Engineer: The target is a DUF4253 domain-containing protein from Acinetobacter, possibly just one domain of it: MTTALYPLCQQVFPELTQVPYPLHPHEFHQFINWANTLHSNIQYVELKEYYDNGADQCYQLQQTQVDIEQLNNRIESEVEQLFAEYADATQDEQNEIDFAEHIYAILFDYLYAVAEQHDLALLLISNENPYWMLVPDQAEQIKHLIEAFNSTFSDVELYHYV

The starting nanobody, numbered sequentially along its chain, is: QVQLVESGGGLVQPGGRLRLSCAASGFLFRYSLMQWYRQSPGTERELVAAINGPVDIIDYGDSVKGRFTISRDNAKTTVYLEMNSLKPEDTATYYCSARIFLSEYWGRGTQVTVSS

Analyst: All structures and binding outcomes here are computed predictions, not laboratory measurements.

Engineer: Take R99→F with I100→E in the binder's CDR3. R99 forms a salt bridge with target D109 and hydrogen-bonds to the V162 backbone, while I100 rests against target E101 and H102. What happens?

Analyst: Computed binding goes down sharply, and the nanobody cannot be placed reliably. Losing a positive charge and adding a negative one probably suits this acidic surface poorly.

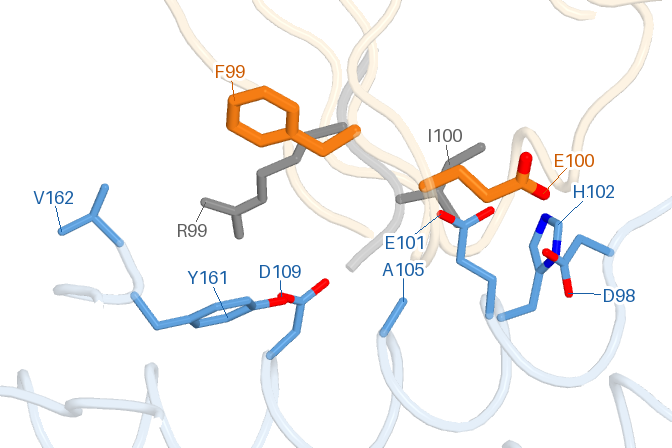
R99→F and I100→E overlaid on the earlier pose near D109, E101 and H102, with old side chains gray, new ones orange and target residues blue. Here and below, any dashes link polar atoms that lie close in one sampled model; the discussion ignores those that don't recur across predictions.

Engineer: What about L28→M with F101→T? In CDR1, L28 contacts target L82, E85, I97 and H102. In CDR3, F101 nestles among target E101, Y104, A105, F108, L124 and Y161.

Analyst: Predicted affinity falls, and the pose is uncertain. Threonine may be too small for that largely hydrophobic pocket, though methionine could also contribute.

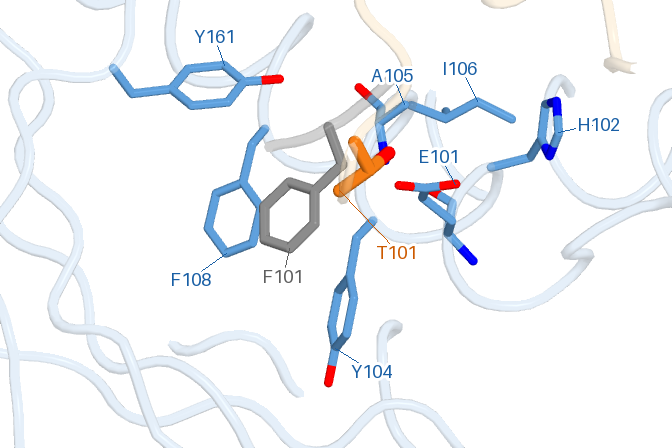
F101→T overlaid on the earlier pose, near target Y104, A105 and F108.

Engineer: And F101→L alone, in the same pocket?

Analyst: It is predicted to bind far more weakly, with no dependable pose. Leucine is still hydrophobic, so the pocket seems to need the ring's size or flat shape.

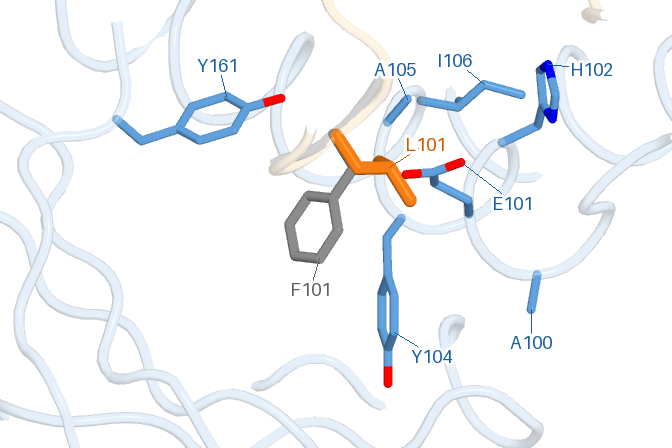
F101→L overlaid on the earlier pose, near target Y104, A105 and Y161.

Engineer: Next come N52→D in CDR2 and S103→P in CDR3. N52 hydrogen-bonds to target D109, and S103 to target E101.

Analyst: The pair is predicted to be very damaging, leaving the placement unresolved. Aspartate could repel D109, while proline removes a hydrogen-bond donor and constrains the loop.

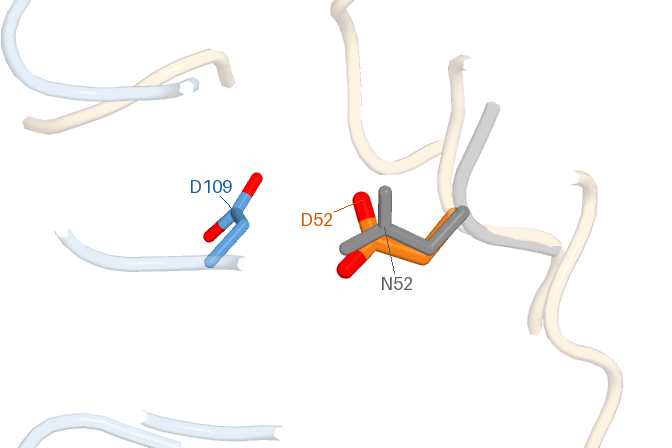
N52→D overlaid on the earlier pose, beside target D109.

Engineer: How about I57→F with R99→I? I57, in CDR2, touches target A113, and R99 pairs with target D109.

Analyst: This variant is inferior by the score and has no trustworthy pose. Isoleucine cannot form the salt bridge, a plausible cause, but the phenylalanine's share is unknown.

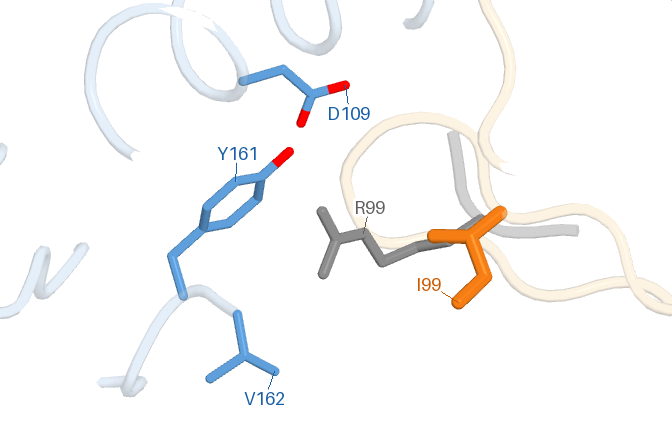
R99→I with target D109, Y161 and V162.

Engineer: Consider Y31→N with I100→N. Y31, in CDR1, lies against target Q81, L82 and I106 and bonds to the L82 backbone. I100 meets target E101 and H102.

Analyst: Predicted affinity falls steeply, and no clear binding mode emerges. Two small polar side chains probably bury too little surface.

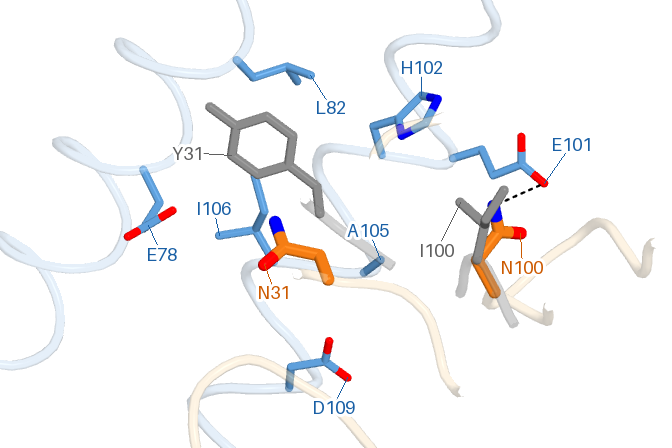
Y31→N and I100→N near target L82, E101, H102 and I106.

Engineer: What do V55→L and Y105→H do? V55, in CDR2, sits against target D109, Y110 and A113. The binder's Y105, in CDR3, only grazes target E101.

Analyst: They are predicted to be tolerated, with no real gain, so neither is kept. Leucine retains valine's partners, and histidine makes no lasting contact. Position 55 apparently has room for a slightly larger hydrophobic group.

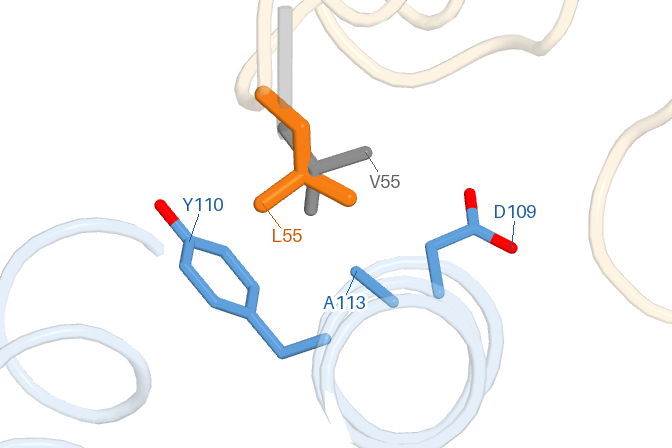
V55→L beside target D109, Y110 and A113.

Engineer: Now F27→N with F101→V? In CDR1, F27 just brushes target H102, whereas F101 occupies the pocket by target Y104 and F108.

Analyst: Computed binding goes down a long way, and the pose is unreliable. Given the leucine result, losing the ring at 101 is the likelier cause.

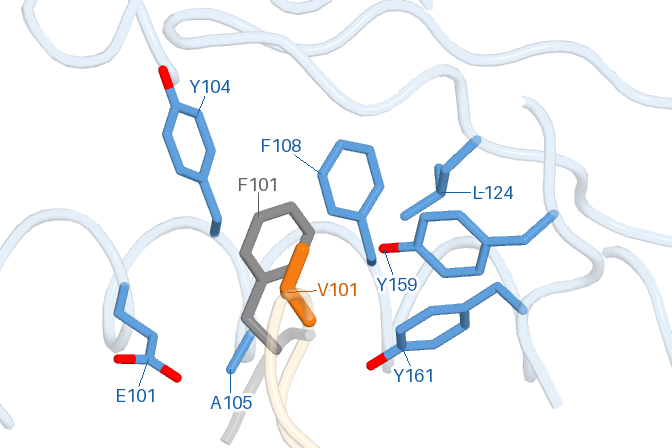
F101→V among target Y104, A105, F108 and L124.

Engineer: Then L28→I with F101→Y? L28 also makes a backbone hydrogen bond to target H102, and F101 lines that same pocket.

Analyst: Predicted affinity rises, making this the best design so far. Y101 keeps the pocket contacts except target Y161, and I28 still touches target L82, I97 and H102. The binder's Y31 gains hydrogen bonds to target E78. Tyrosine plausibly fits because it preserves the ring, but neither edit can take sole credit.

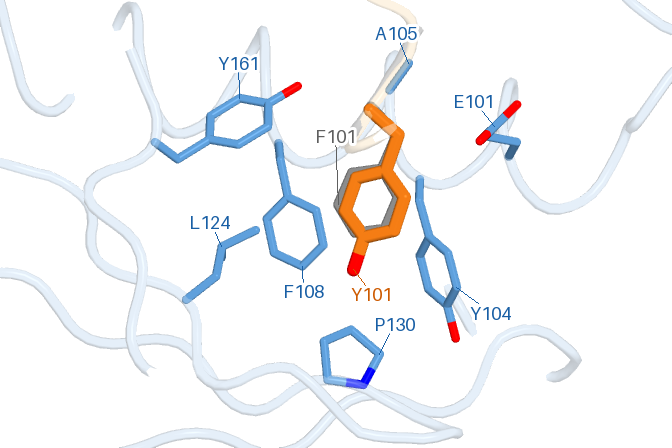
F101→Y among target E101, Y104, A105, F108 and L124.

Engineer: On that design, what does P54→I do? This CDR2 proline leans on target Y110.

Analyst: It is predicted to bind much more tightly and is carried forward. Isoleucine reaches target A105, I106 and D109 as well as Y110. Its branched side chain probably covers helix surface that proline leaves open.

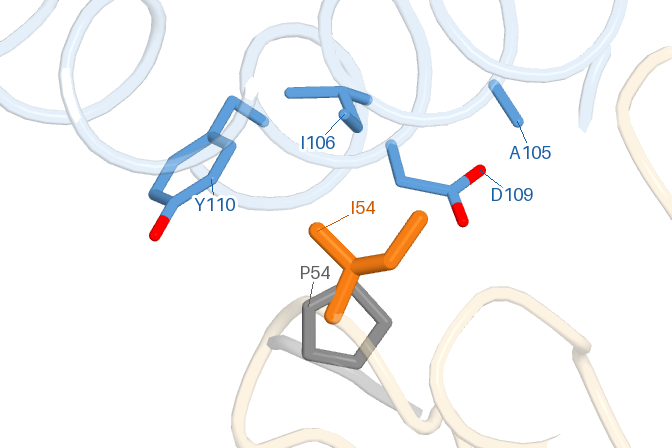
P54→I against target A105, I106, D109 and Y110.

Engineer: Suppose we take I54→M with V55→D. Together, I54 and V55 cover the target helix from A105 to A113.

Analyst: That is far inferior by the score. Methionine holds only Y110, aspartate finds no stable partner, and the binder's N52 loses its bond to D109. A carboxylate is probably unwelcome on a greasy patch beside D109, and methionine may fit less snugly.

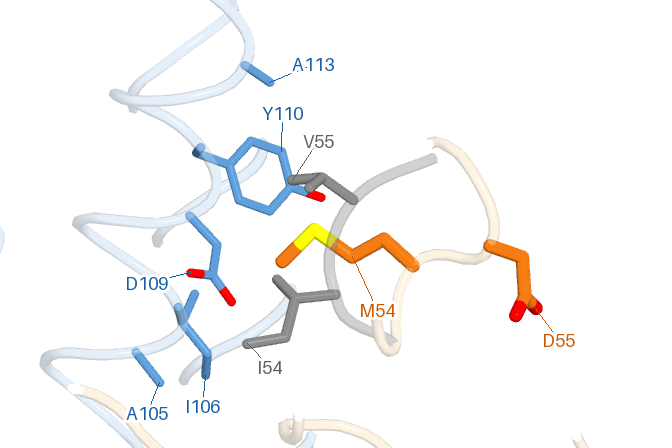
I54→M and V55→D near target I106, D109, Y110 and A113.

Engineer: And G26→R with V55→E? G26, in CDR1, skims target E96, while V55 contacts target D109, Y110 and A113.

Analyst: Predicted affinity falls heavily. Arginine merely brushes E96 and I97. Glutamate forms a salt bridge with target R74 but gives up valine's contacts, suggesting that the new ion pair cannot replace the packing.

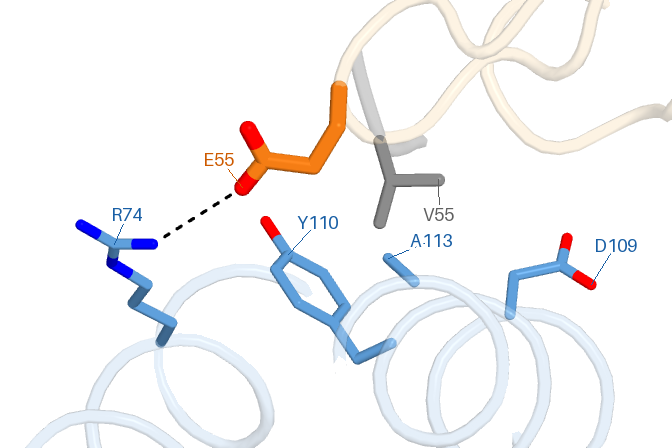
V55→E with target R74, D109, Y110 and A113.

Engineer: What of L33→M with R99→Y? L33, in CDR1, lightly touches target V162. R99 now engages target Y161 as well as D109 and V162.

Analyst: Computed binding goes down. Methionine stays marginal, and tyrosine makes no persistent contact, probably because it lacks arginine's charge and flexible reach.

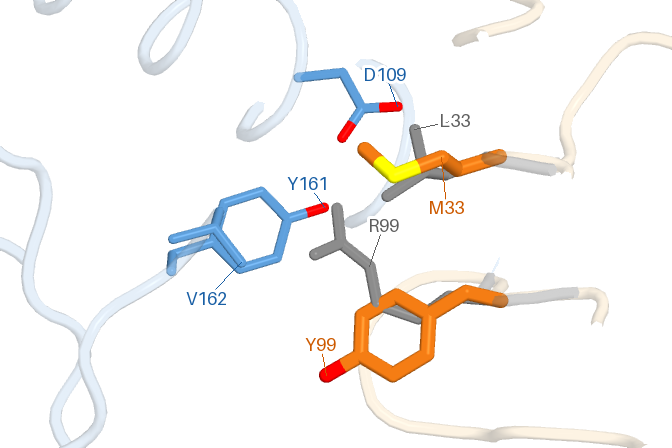
R99→Y and L33→M near target D109, Y161 and V162.

Engineer: How does R99→L fare alone, starting from those same contacts?

Analyst: It is predicted to be damaging. Leucine holds none of arginine's partners. This isolates position 99, and suggests that its salt bridge and hydrogen bonds matter more than hydrophobic bulk.

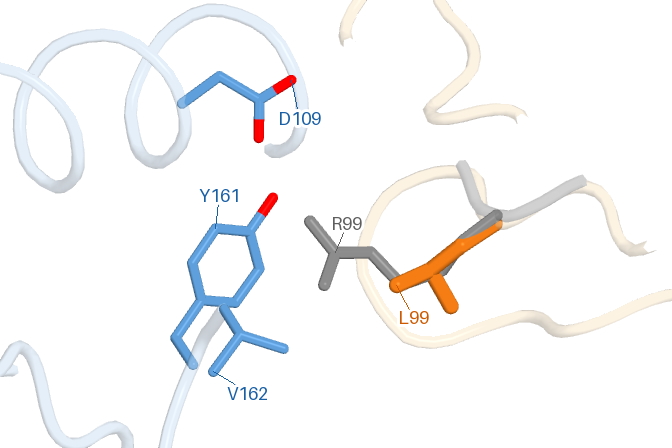
R99→L near target D109, Y161 and V162.

Engineer: Take R30→K with Y31→F in CDR1. R30 forms salt bridges with target E78 and E85 and a hydrogen bond with Q81. Y31 contacts target L82, E85, H102 and I106 and bonds to the L82 backbone.

Analyst: Predicted affinity is about level, so the best design so far stands. Lysine keeps only the Q81 bond, while phenylalanine lies against Q81, L82, E85 and I106. The ring seems to matter more than its hydroxyl, and those salt bridges look dispensable.

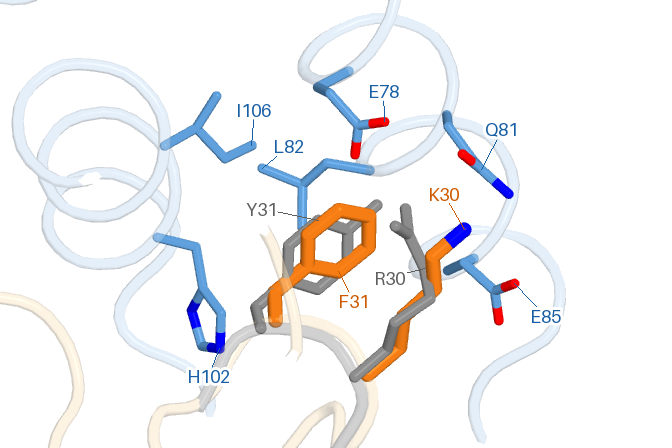
R30→K and Y31→F near target E78, Q81, L82 and E85.

Engineer: What about D56→G with S103→R? D56, in CDR2, has no regular partner, and S103 hydrogen-bonds to target E101.

Analyst: The pair is predicted to be advantageous, and both edits stay. Arginine forms a salt bridge with target E101, bonds to the E96 backbone and rests on I97. The binder's I28 shifts toward target Y86 and A89. Glycine makes no stable contact, though removing a negative charge may also help.

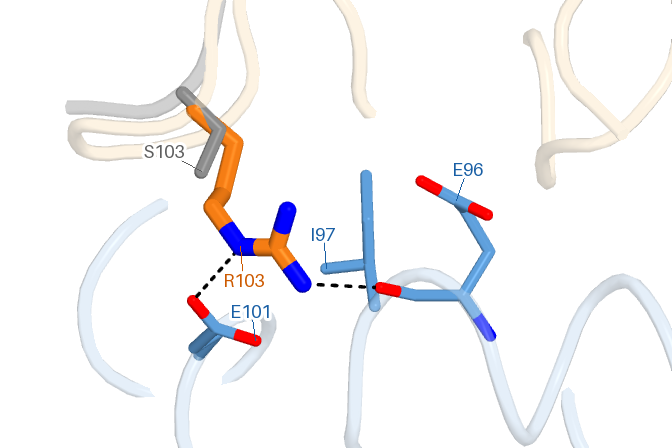
S103→R with target E96, I97 and E101.

Engineer: And I54→D with I100→L? I54 spans target A105, I106, D109 and Y110, and I100 now touches target I97.

Analyst: This variant is predicted to bind far more weakly. Aspartate loses those helix contacts and sits near target E78, while leucine moves to target H102. Lost packing and charge repulsion at 54 are the likely causes, though leucine's effect is not separable.

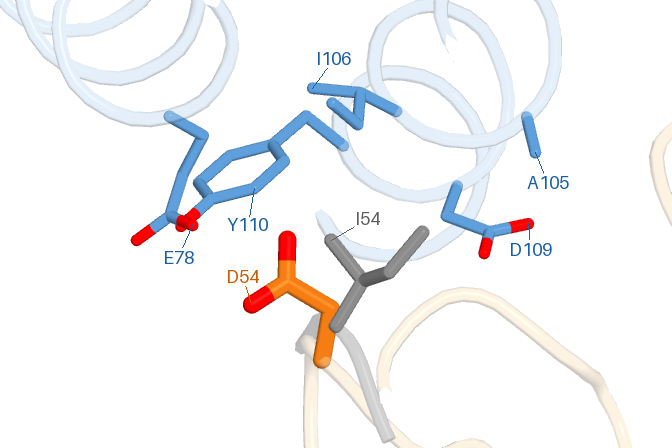
I54→D near target E78, I106, D109 and Y110.

Engineer: Which design comes out best overall?

Analyst: The one carrying L28→I, P54→I, D56→G, F101→Y and S103→R. It is far superior to the start by the score, with a confidently modelled interface: QVQLVESGGGLVQPGGRLRLSCAASGFIFRYSLMQWYRQSPGTERELVAAINGIVGIIDYGDSVKGRFTISRDNAKTTVYLEMNSLKPEDTATYYCSARIYLREYWGRGTQVTVSS

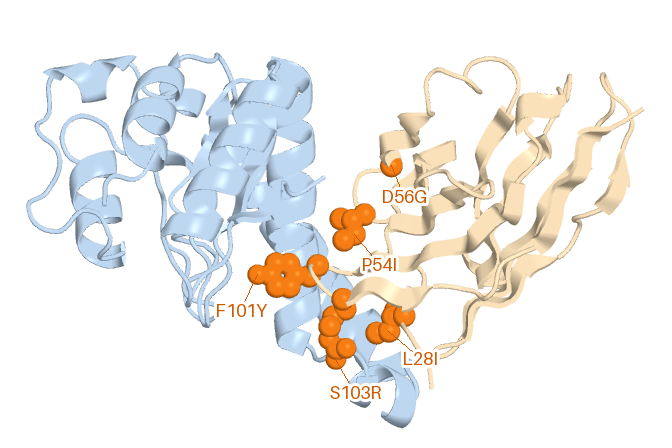
The final complex, with the target pale blue, the binder pale orange and side chains that differ from the start as orange spheres.

Engineer: So what does this target want from a binder?

Analyst: The predictions favor hydrophobic packing along its helices, supported by positive charges facing its acidic residues. Binder position 101 needs an aromatic ring beside target Y104, A105 and F108. Isoleucine at 54, against target I106 and Y110, gives the clearest single-edit gain, and valine or leucine suits 55. Arginine at 99 pairs with target D109.

On evidence from paired edits, the predictions also favor arginine at 103 facing target E101, asparagine at 52, a ring at 31 and isoleucine at 28 and 100. Binder positions 30 and 105 look more permissive. Avoid smaller, non-aromatic side chains at 101 and hydrophobic replacements at 99. Also avoid acidic residues at 52, 54, 55 and 100, since every variant carrying one is predicted to bind much more weakly.